# Fitting a nanobody to a DUF4248 protein

How can one binder accommodate both charged and greasy side chains on a surface of helices and loops? That is the problem posed by this site on a DUF4248 domain-containing protein from *Porphyromonas*, where covering hydrophobic groups risks burying a charge without a partner. All structures and binding effects here are computed, not measured.

Target: MSELQFFKMVSPKGVRDTGVIPDKLPPLPEVLARNQGVKSTACLYFPDISPKSASRALRREIAGYPKLRTALEEVNWHPRKRSFTTLQLQLIVHYMGQPL

Starting nanobody: QVQLQESGGGLVQPGGSLRLSCTASESTVKILTAGWYRQISGKERELVARIMVPMGRTDYSDSVKGRFTITRDNTKNTVYLQMNSLKRGDTAVYYCNAYIGSSSSVGDIWGQGTQVTVSS

The two are predicted to dock like this:
């Protein structure tokens, strides 16, 4: 069984409005606001690897973190998207912490 | 090929403690994120604890919160799961998962599993 299949089973897509979107979100750091692409964001969280590998690592982190994945899905992010809205980035900061 | 080596499982009485270890076999790779999963007999594998190693952010399933602690030692490429106040319901095969990276690539690795049995 793949790790992605495992994560889907323990956090089924049909579980909506589970309280994963906090009432108060952190302000979006300026470094993230300047370029809201998935690759750009990933390079800030994983600076020691190539941008392509960083993007894969960020996408894997989202897929493997049920609370973050569910929150992003509720605000219309999905794996084929190449950028984040401000709300989506604020959720990433809430769950993953500030980038280095 | 990079492999994960797990250790620390075994038989323990209810209320006891165990510490699981998970070590990446090659020093040239870094653990980016890691987690412990378990498979209780007759059930599907479930997340127990996870850590994002660069930031140190952790998360736990509700069933283990307050009893289990995930930590890391970057100098040894090792992630630990300290399991306290063990219950019979914690009996399972525990699997380490790591997302590892080098300068040019990333990849997922799973350990082979270690049995934890909580029984009197």
């Amino acid at each position: 069984m793949s790790e992605l299949q495992f994560f889907k089973m323990v956090s089924p897509k049909g579980v909506r409005d589970t309280g994963v979107i906090p009432d108060k979100l952190p302000p979006l750091p300026e470094v993230l606001a300047r370029n809201q692409g998935v690759k750009s964001t990933a390079c800030l969280y994983f600076p020691d690897i190539s941008p392509k590998s960083a993007s894969r690592a960020l996408r894997r982190e989202i897929a493997g973190y049920p609370k973050l994945r569910t929150a992003l899905e509720e605000v219309n992010w999905h794996p084929r998207k190449r950028s984040f809205t401000t709300l989506q980035l604020q959720l990433i900061v809430h769950y993953m912490g500030q980038p280095l | 090929q990079v492999q994960l080596q797990e250790s620390g499982g075994g038989l323990v009485q209810p209320g006891g403690s165990l510490r699981l270890s998970c070590t990446a076999s090659e020093s040239t790779v870094k653990i980016l994120t890691a987690g412990w999963y378990r498979q209780i007999s007759g059930k599907e594998r479930e997340l127990v604890a996870r850590i994002m190693v660069p930031m140190g952010r952790t998360d736990y399933s509700d069933s283990v919160k307050g009893r289990f602690t995930i930590t890391r030692d970057n100098t040894k490429n090792t992630v630990y799961l300290q399991m306290n106040s063990l219950k019979r319901g914690d009996t399972a095969v525990y699997y380490c998962n790591a997302y590892i990276g080098s300068s040019s690539s990333v990849g997922d690795i799973w350990g082979q599993g270690t049995q934890v049995t909580v029984s009197s």

Numbering runs sequentially along each chain. Substitutions are always in the nanobody, and each candidate is made from the baseline, the best design so far.

## Candidate 1

Would Thr33Ile + Met52Phe + Ser105Gln + Asp108Asn be expected to raise or lower binding?

Lower it, most likely. The substitutions remove the hydroxyl and the charge with which Thr33 and Asp108 hold target Arg60, which may be the cost. The candidate cannot be placed reliably, so its own contacts are unknown.

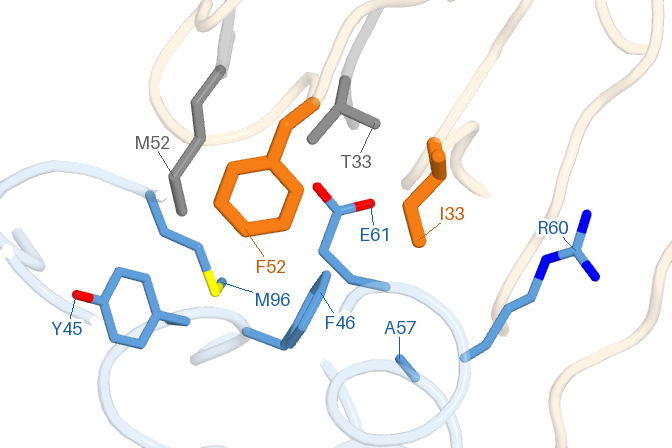
Met52Phe and Thr33Ile near target Phe46, Arg60, Glu61 and Met96, with old side chains gray, new ones orange and the target's blue. Here and below, any dashes link polar atoms that lie close in one sampled model; the description keeps to bonds found in a majority of the models.

## Candidate 2

After Leu32Asn + Asp59Glu, does predicted binding go down?

Yes, it does. Leu32 in CDR1 rests against target Phe46 and Ile49, unpromising company for a polar amide. Glutamate keeps the charge that pairs Asp59 with target Lys67 but lengthens its reach. Without a dependable pose, either could be responsible.

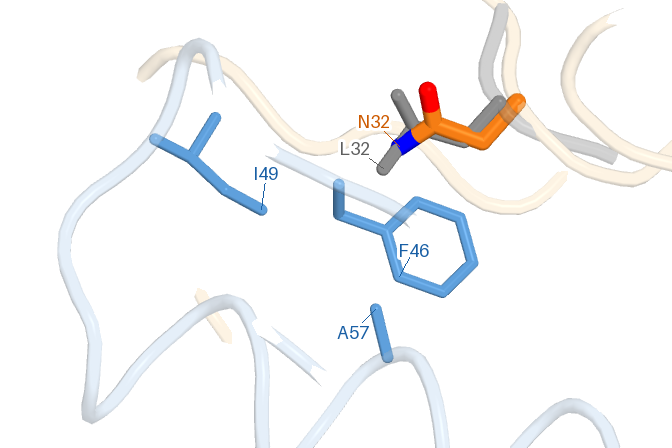
Leu32Asn, overlaid on the baseline pose, near target Phe46 and Ile49.

## Candidate 3

What is the modelled effect of Arg50Met + Met55Ala + Asn97Thr + Ser102Ile?

Unfavourable: binding suffers, and the pose is uncertain. Methionine removes a positive charge near target Arg60 but cannot keep Arg50's salt bridge to target Glu61. Alanine also shortens the side chain touching target Tyr45.

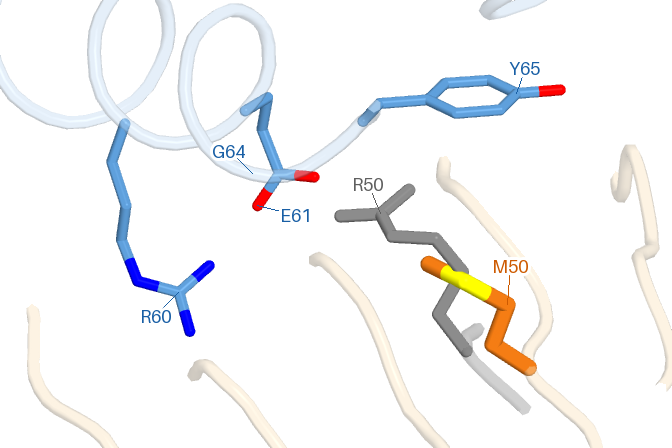
Arg50Met among target Arg60, Glu61, Gly64 and Tyr65.

## Candidate 4

Should Asn97Tyr + Val106Asn strengthen or weaken binding?

Neither; predicted binding is about level, and the baseline stays. In CDR3, Asn97 hydrogen-bonds to target Arg60, while Val106 lies against target Ser53 and Arg56. No trustworthy pose explains why replacing them matters so little.

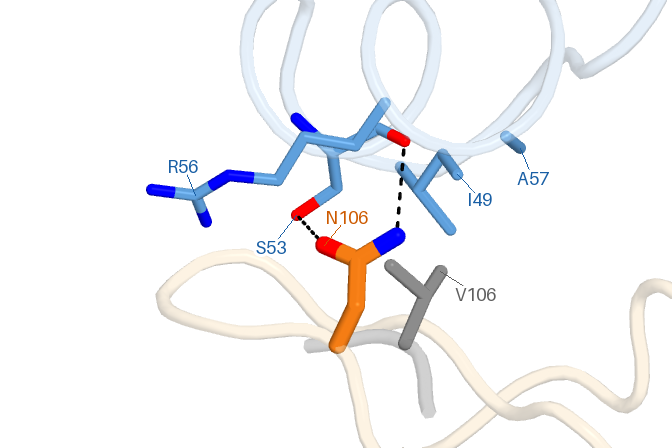
Val106Asn near target Ser53 and Arg56.

## Candidate 5

Does computed binding fall with Lys30Asn + Thr33Arg + Tyr99Trp + Ser105Asn?

Yes, it falls. Asparagine gives up Lys30's salt bridge to target Asp48, and arginine at 33 could repel target Arg60. Both explanations are tentative because the placement is unresolved.

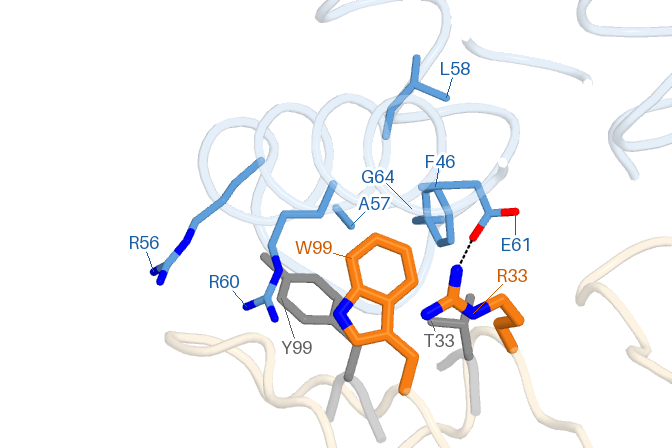
Tyr99Trp and Thr33Arg near target Ala57, Arg60 and Glu61.

## Candidate 6

How does Asp59Glu + Tyr99Trp affect predicted binding?

Unfavourably. Both substitutions enlarge an existing contact residue: Asp59 meets target Tyr65 and Lys67, and Tyr99 covers target Ala57 and Arg60. Space may be limited, though no reliable pose confirms this.

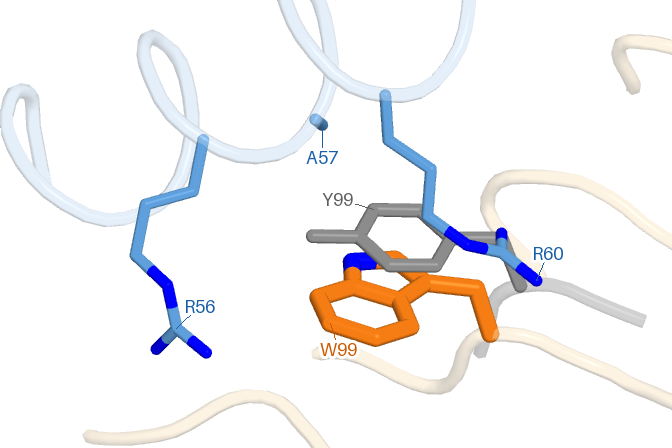
Tyr99Trp beside target Arg56, Ala57 and Arg60.

## Candidate 7

Is Leu32Trp + Arg50Phe + Tyr99Asp + Ser103Asp expected to raise or lower binding?

Lower it, most likely. Phenylalanine cannot pair with target Glu61, aspartate offers little hydrophobic cover for target Ala57, and tryptophan may crowd target Phe46. The new arrangement remains uncertain.

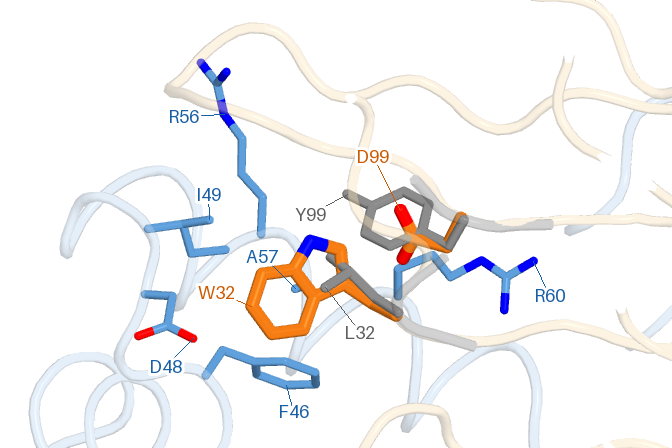
Leu32Trp and Tyr99Asp, overlaid on the baseline pose, near target Phe46, Ile49, Ala57 and Arg60.

## Candidate 8

After Arg57Thr + Ser104Asp, does predicted binding go down?

No, it rises greatly, and this becomes the baseline. In CDR2, Arg57 reaches the backbone of target His94, whereas the compact Thr57 hydrogen-bonds to the backbone of target Met96 and nestles against that residue. Asp59 also gains a hydrogen bond to target Tyr65. Asp104 only grazes target Ser50 and Ser53, so the contacts point toward threonine, although neither substitution is tested alone.

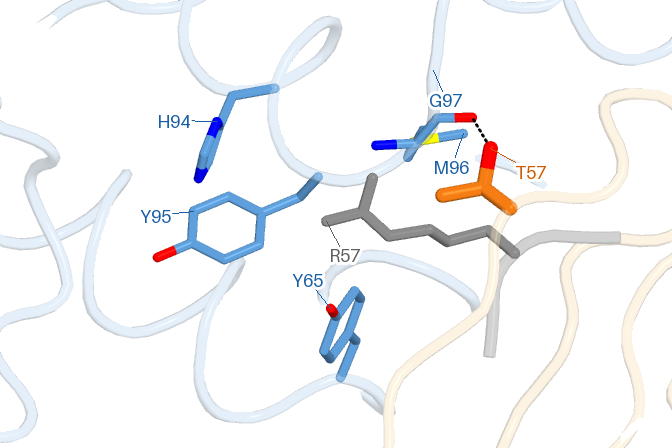
Arg57Thr beside target His94 and Met96.

## Candidate 9

What is the computed effect of Thr33Leu + Asp59Asn + Ser103Thr + Ser105Gly?

Strongly unfavourable. Neutral Asn59 loses both the salt bridge to target Lys67 and the hydrogen bond to target Tyr65, and position 103 loses its backbone hydrogen bond with target Ser50. Leu33 touches more of the target, adding Arg60 and Glu61 to Phe46, but that apparently cannot compensate.

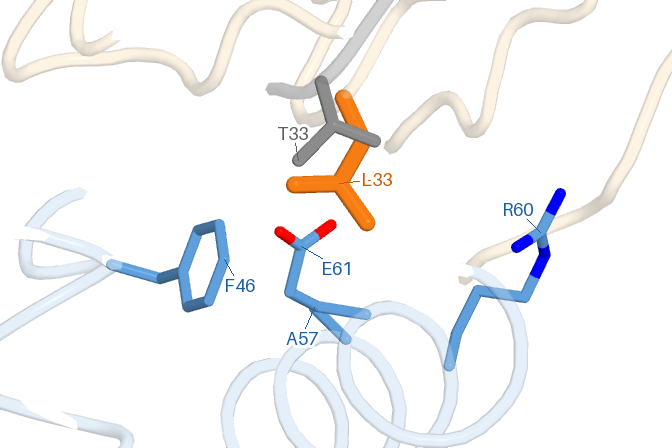
Thr33Leu near target Phe46, Arg60 and Glu61.

## Candidate 10

Would Leu32Met + Thr57Ile + Gly101Arg + Ser102Trp be expected to raise or lower binding?

Lower it sharply. Isoleucine is branched like threonine but has no hydroxyl to offer the backbone of target Met96. Two bulky residues also arrive where CDR3 skims target Ile49. With no credible pose, the causes stay open.

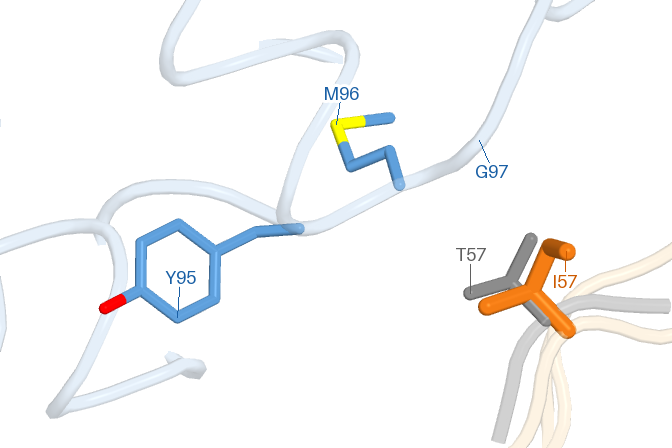
Thr57Ile beside target Tyr95, Met96 and Gly97.

## Candidate 11

Does modelled binding drop with Leu32Tyr + Thr57Arg?

Yes, steeply, and the pose becomes doubtful. Restoring arginine probably sacrifices threonine's close fit to target Met96, but the larger ring beside target Phe46 and Ile49 could also contribute.

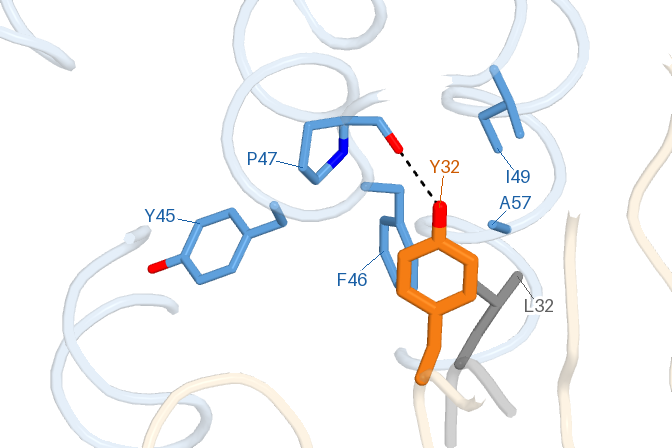
Leu32Tyr near target Phe46, Pro47 and Ile49.

## Candidate 12

How does Leu32Trp + Arg50Asn + Thr57Phe + Val106Tyr affect predicted binding?

Very unfavourably. Three modest side chains that touch the target become aromatic, and position 50 loses its charge pairing with target Glu61. Crowding is plausible, but the complex is too uncertain to show it.

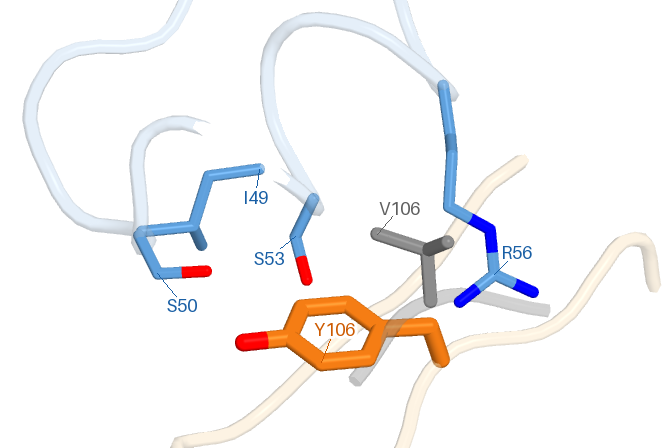
Val106Tyr, overlaid on the baseline pose, near target Ser53 and Arg56.

## Candidate 13

Should Lys30Arg + Pro54Val + Tyr99Leu + Gly101Val strengthen or weaken binding?

Strengthen it, the prediction says, making this the baseline. Val101 sits against target Ile49, which glycine only brushed, a sensible hydrophobic match. Leu99 keeps tyrosine's contacts with target Ala57 and Arg60, position 54 trades target Phe46 for Leu100, and Arg30 makes only glancing contact.

Asn97 loses its hydrogen bond to target Arg60, but new ones join the nanobody's Tyr37, Tyr60 and Asp104 to target Gly64, Lys67 and Ser50, respectively. The gain may be shared among these changes.

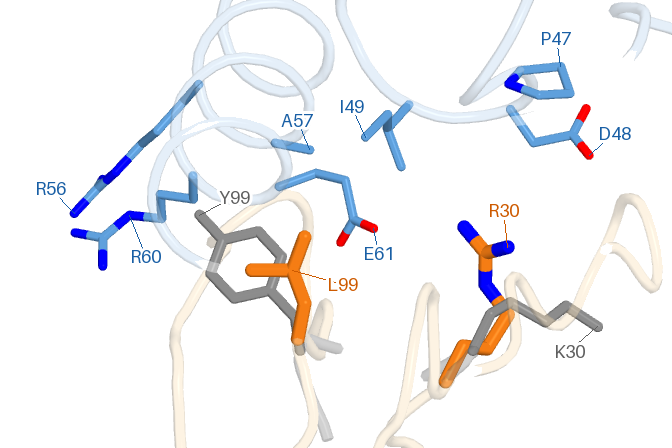
Tyr99Leu and Lys30Arg near target Asp48, Ile49, Ala57 and Arg60.

## Candidate 14

After Arg50His + Met52Leu, does predicted binding go down?

No, it goes up, and both substitutions enter the baseline. The pose shifts. His50 replaces the salt bridge to target Glu61 with a hydrogen bond and still lies against target Tyr65, so a polar partner without a full charge seems sufficient. Leu52 adds target Tyr45 to the Phe46 and Met96 that methionine touches, perhaps filling this hydrophobic patch better.

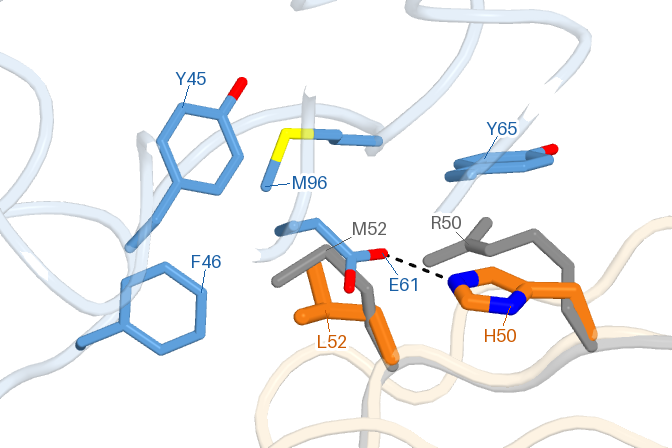
Met52Leu and Arg50His, with the old binder overlaid on the new pose, near target Tyr45, Phe46, Glu61, Tyr65 and Met96.

## Candidate 15

What is the modelled effect of Leu52Gln + Leu99Ile + Asp104Phe + Gly107Phe?

Strongly unfavourable, with a shifted pose. Asp104 by now forms several hydrogen bonds with target Ser50 and Ser53, and phenylalanine keeps only the one from its own backbone. Polar Gln52 merely skims the patch that leucine fills, and Ile99 leaves target Ala57. Each loss could contribute.

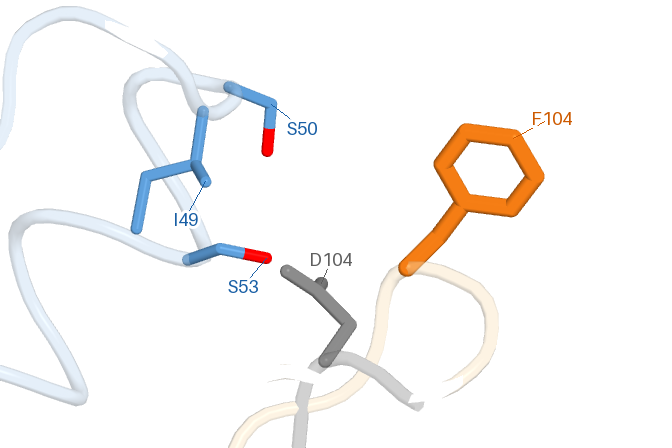
Asp104Phe beside target Ile49, Ser50 and Ser53.

## Candidate 16

Is Leu32Tyr + Gly56Asp expected to raise or lower binding?

Lower it considerably. Tyr32 keeps target Phe46, reaches target Ile49 and hydrogen-bonds to the backbone of target Pro47, while Asp56 finds no stable partner. The pose moves: Arg30 pairs with target Asp48, but Val106 leaves target Arg56, and the nanobody's Asp62 nears the like charge of target Asp17. Local gains may come at the expense of the wider fit.

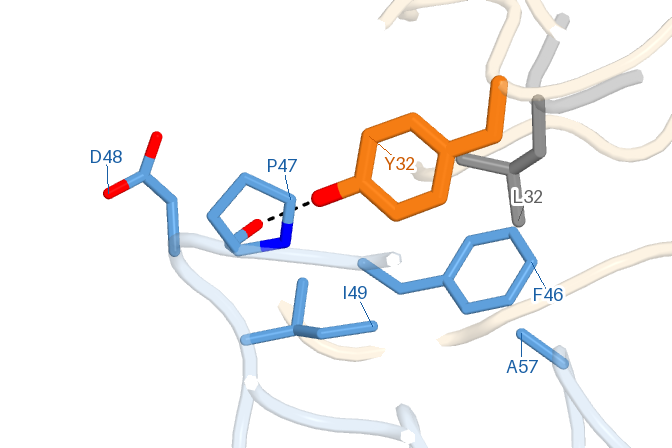
Leu32Tyr near target Phe46, Pro47, Asp48 and Ile49.

## Candidate 17

Does computed binding fall with Leu32Tyr + His50Arg?

Yes, heavily. Arg50 regains its salt bridge to target Glu61, and Tyr32 again bonds to the backbone of target Pro47. Yet the pose shifts, separating Thr33 from target Phe46 and Val106 from target Arg56. All three candidates carrying Leu32Tyr fare far worse, which casts suspicion on tyrosine, though it never appears alone.

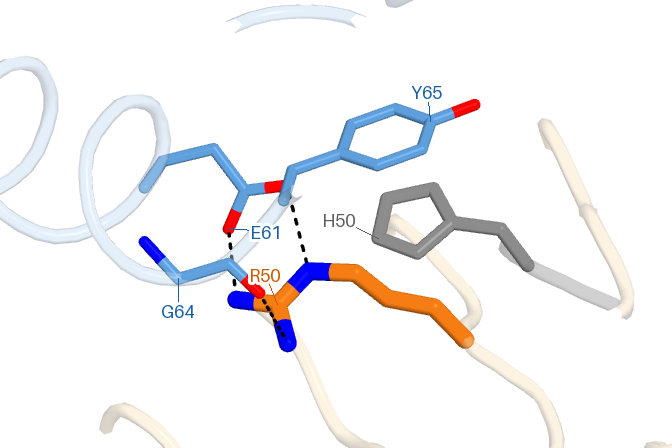
His50Arg near target Glu61, Gly64 and Tyr65.

## What does this target want from a binder?

The best design is candidate 14, which also carries the substitutions of candidates 8 and 13. Its predicted binding is far better than the starting nanobody's, and its interface is modelled with confidence.

Final nanobody: QVQLQESGGGLVQPGGSLRLSCTASESTVRILTAGWYRQISGKERELVAHILVVMGTTDYSDSVKGRFTITRDNTKNTVYLQMNSLKRGDTAVYYCNALIVSSDSVGDIWGQGTQVTVSS

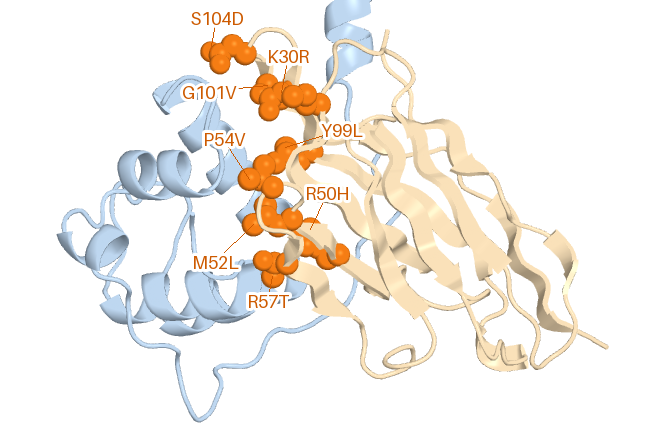
The final complex, with the target pale blue, the nanobody pale orange and the substituted side chains as orange spheres.

The predictions favour moderately sized hydrophobic side chains on the target's greasy surfaces: Leu32 on target Phe46, Leu52 among target Tyr45, Phe46 and Met96, and Val101 on target Ile49. Leu99 and Val106 line the target helix around Ala57, while framework residues extend the interface to target Pro12, Val15 and Arg16.

They also favour compact polar groups with well-placed partners: Thr57 at the backbone of target Met96, Thr33 and His50 at target Glu61, and Asp104 at target Ser50 and Ser53. Asp59 and Asp108 supply negative charges for target Lys67 and Arg60.

They disfavour candidates with aromatic bulk at 32, polar amides at 32 or 52, a replacement for Thr57, or neutral residues in place of those three aspartates. Because substitutions always come in groups, these preferences are inferences, and extra contacts at one position appear to help only if the rest of the interface stays seated.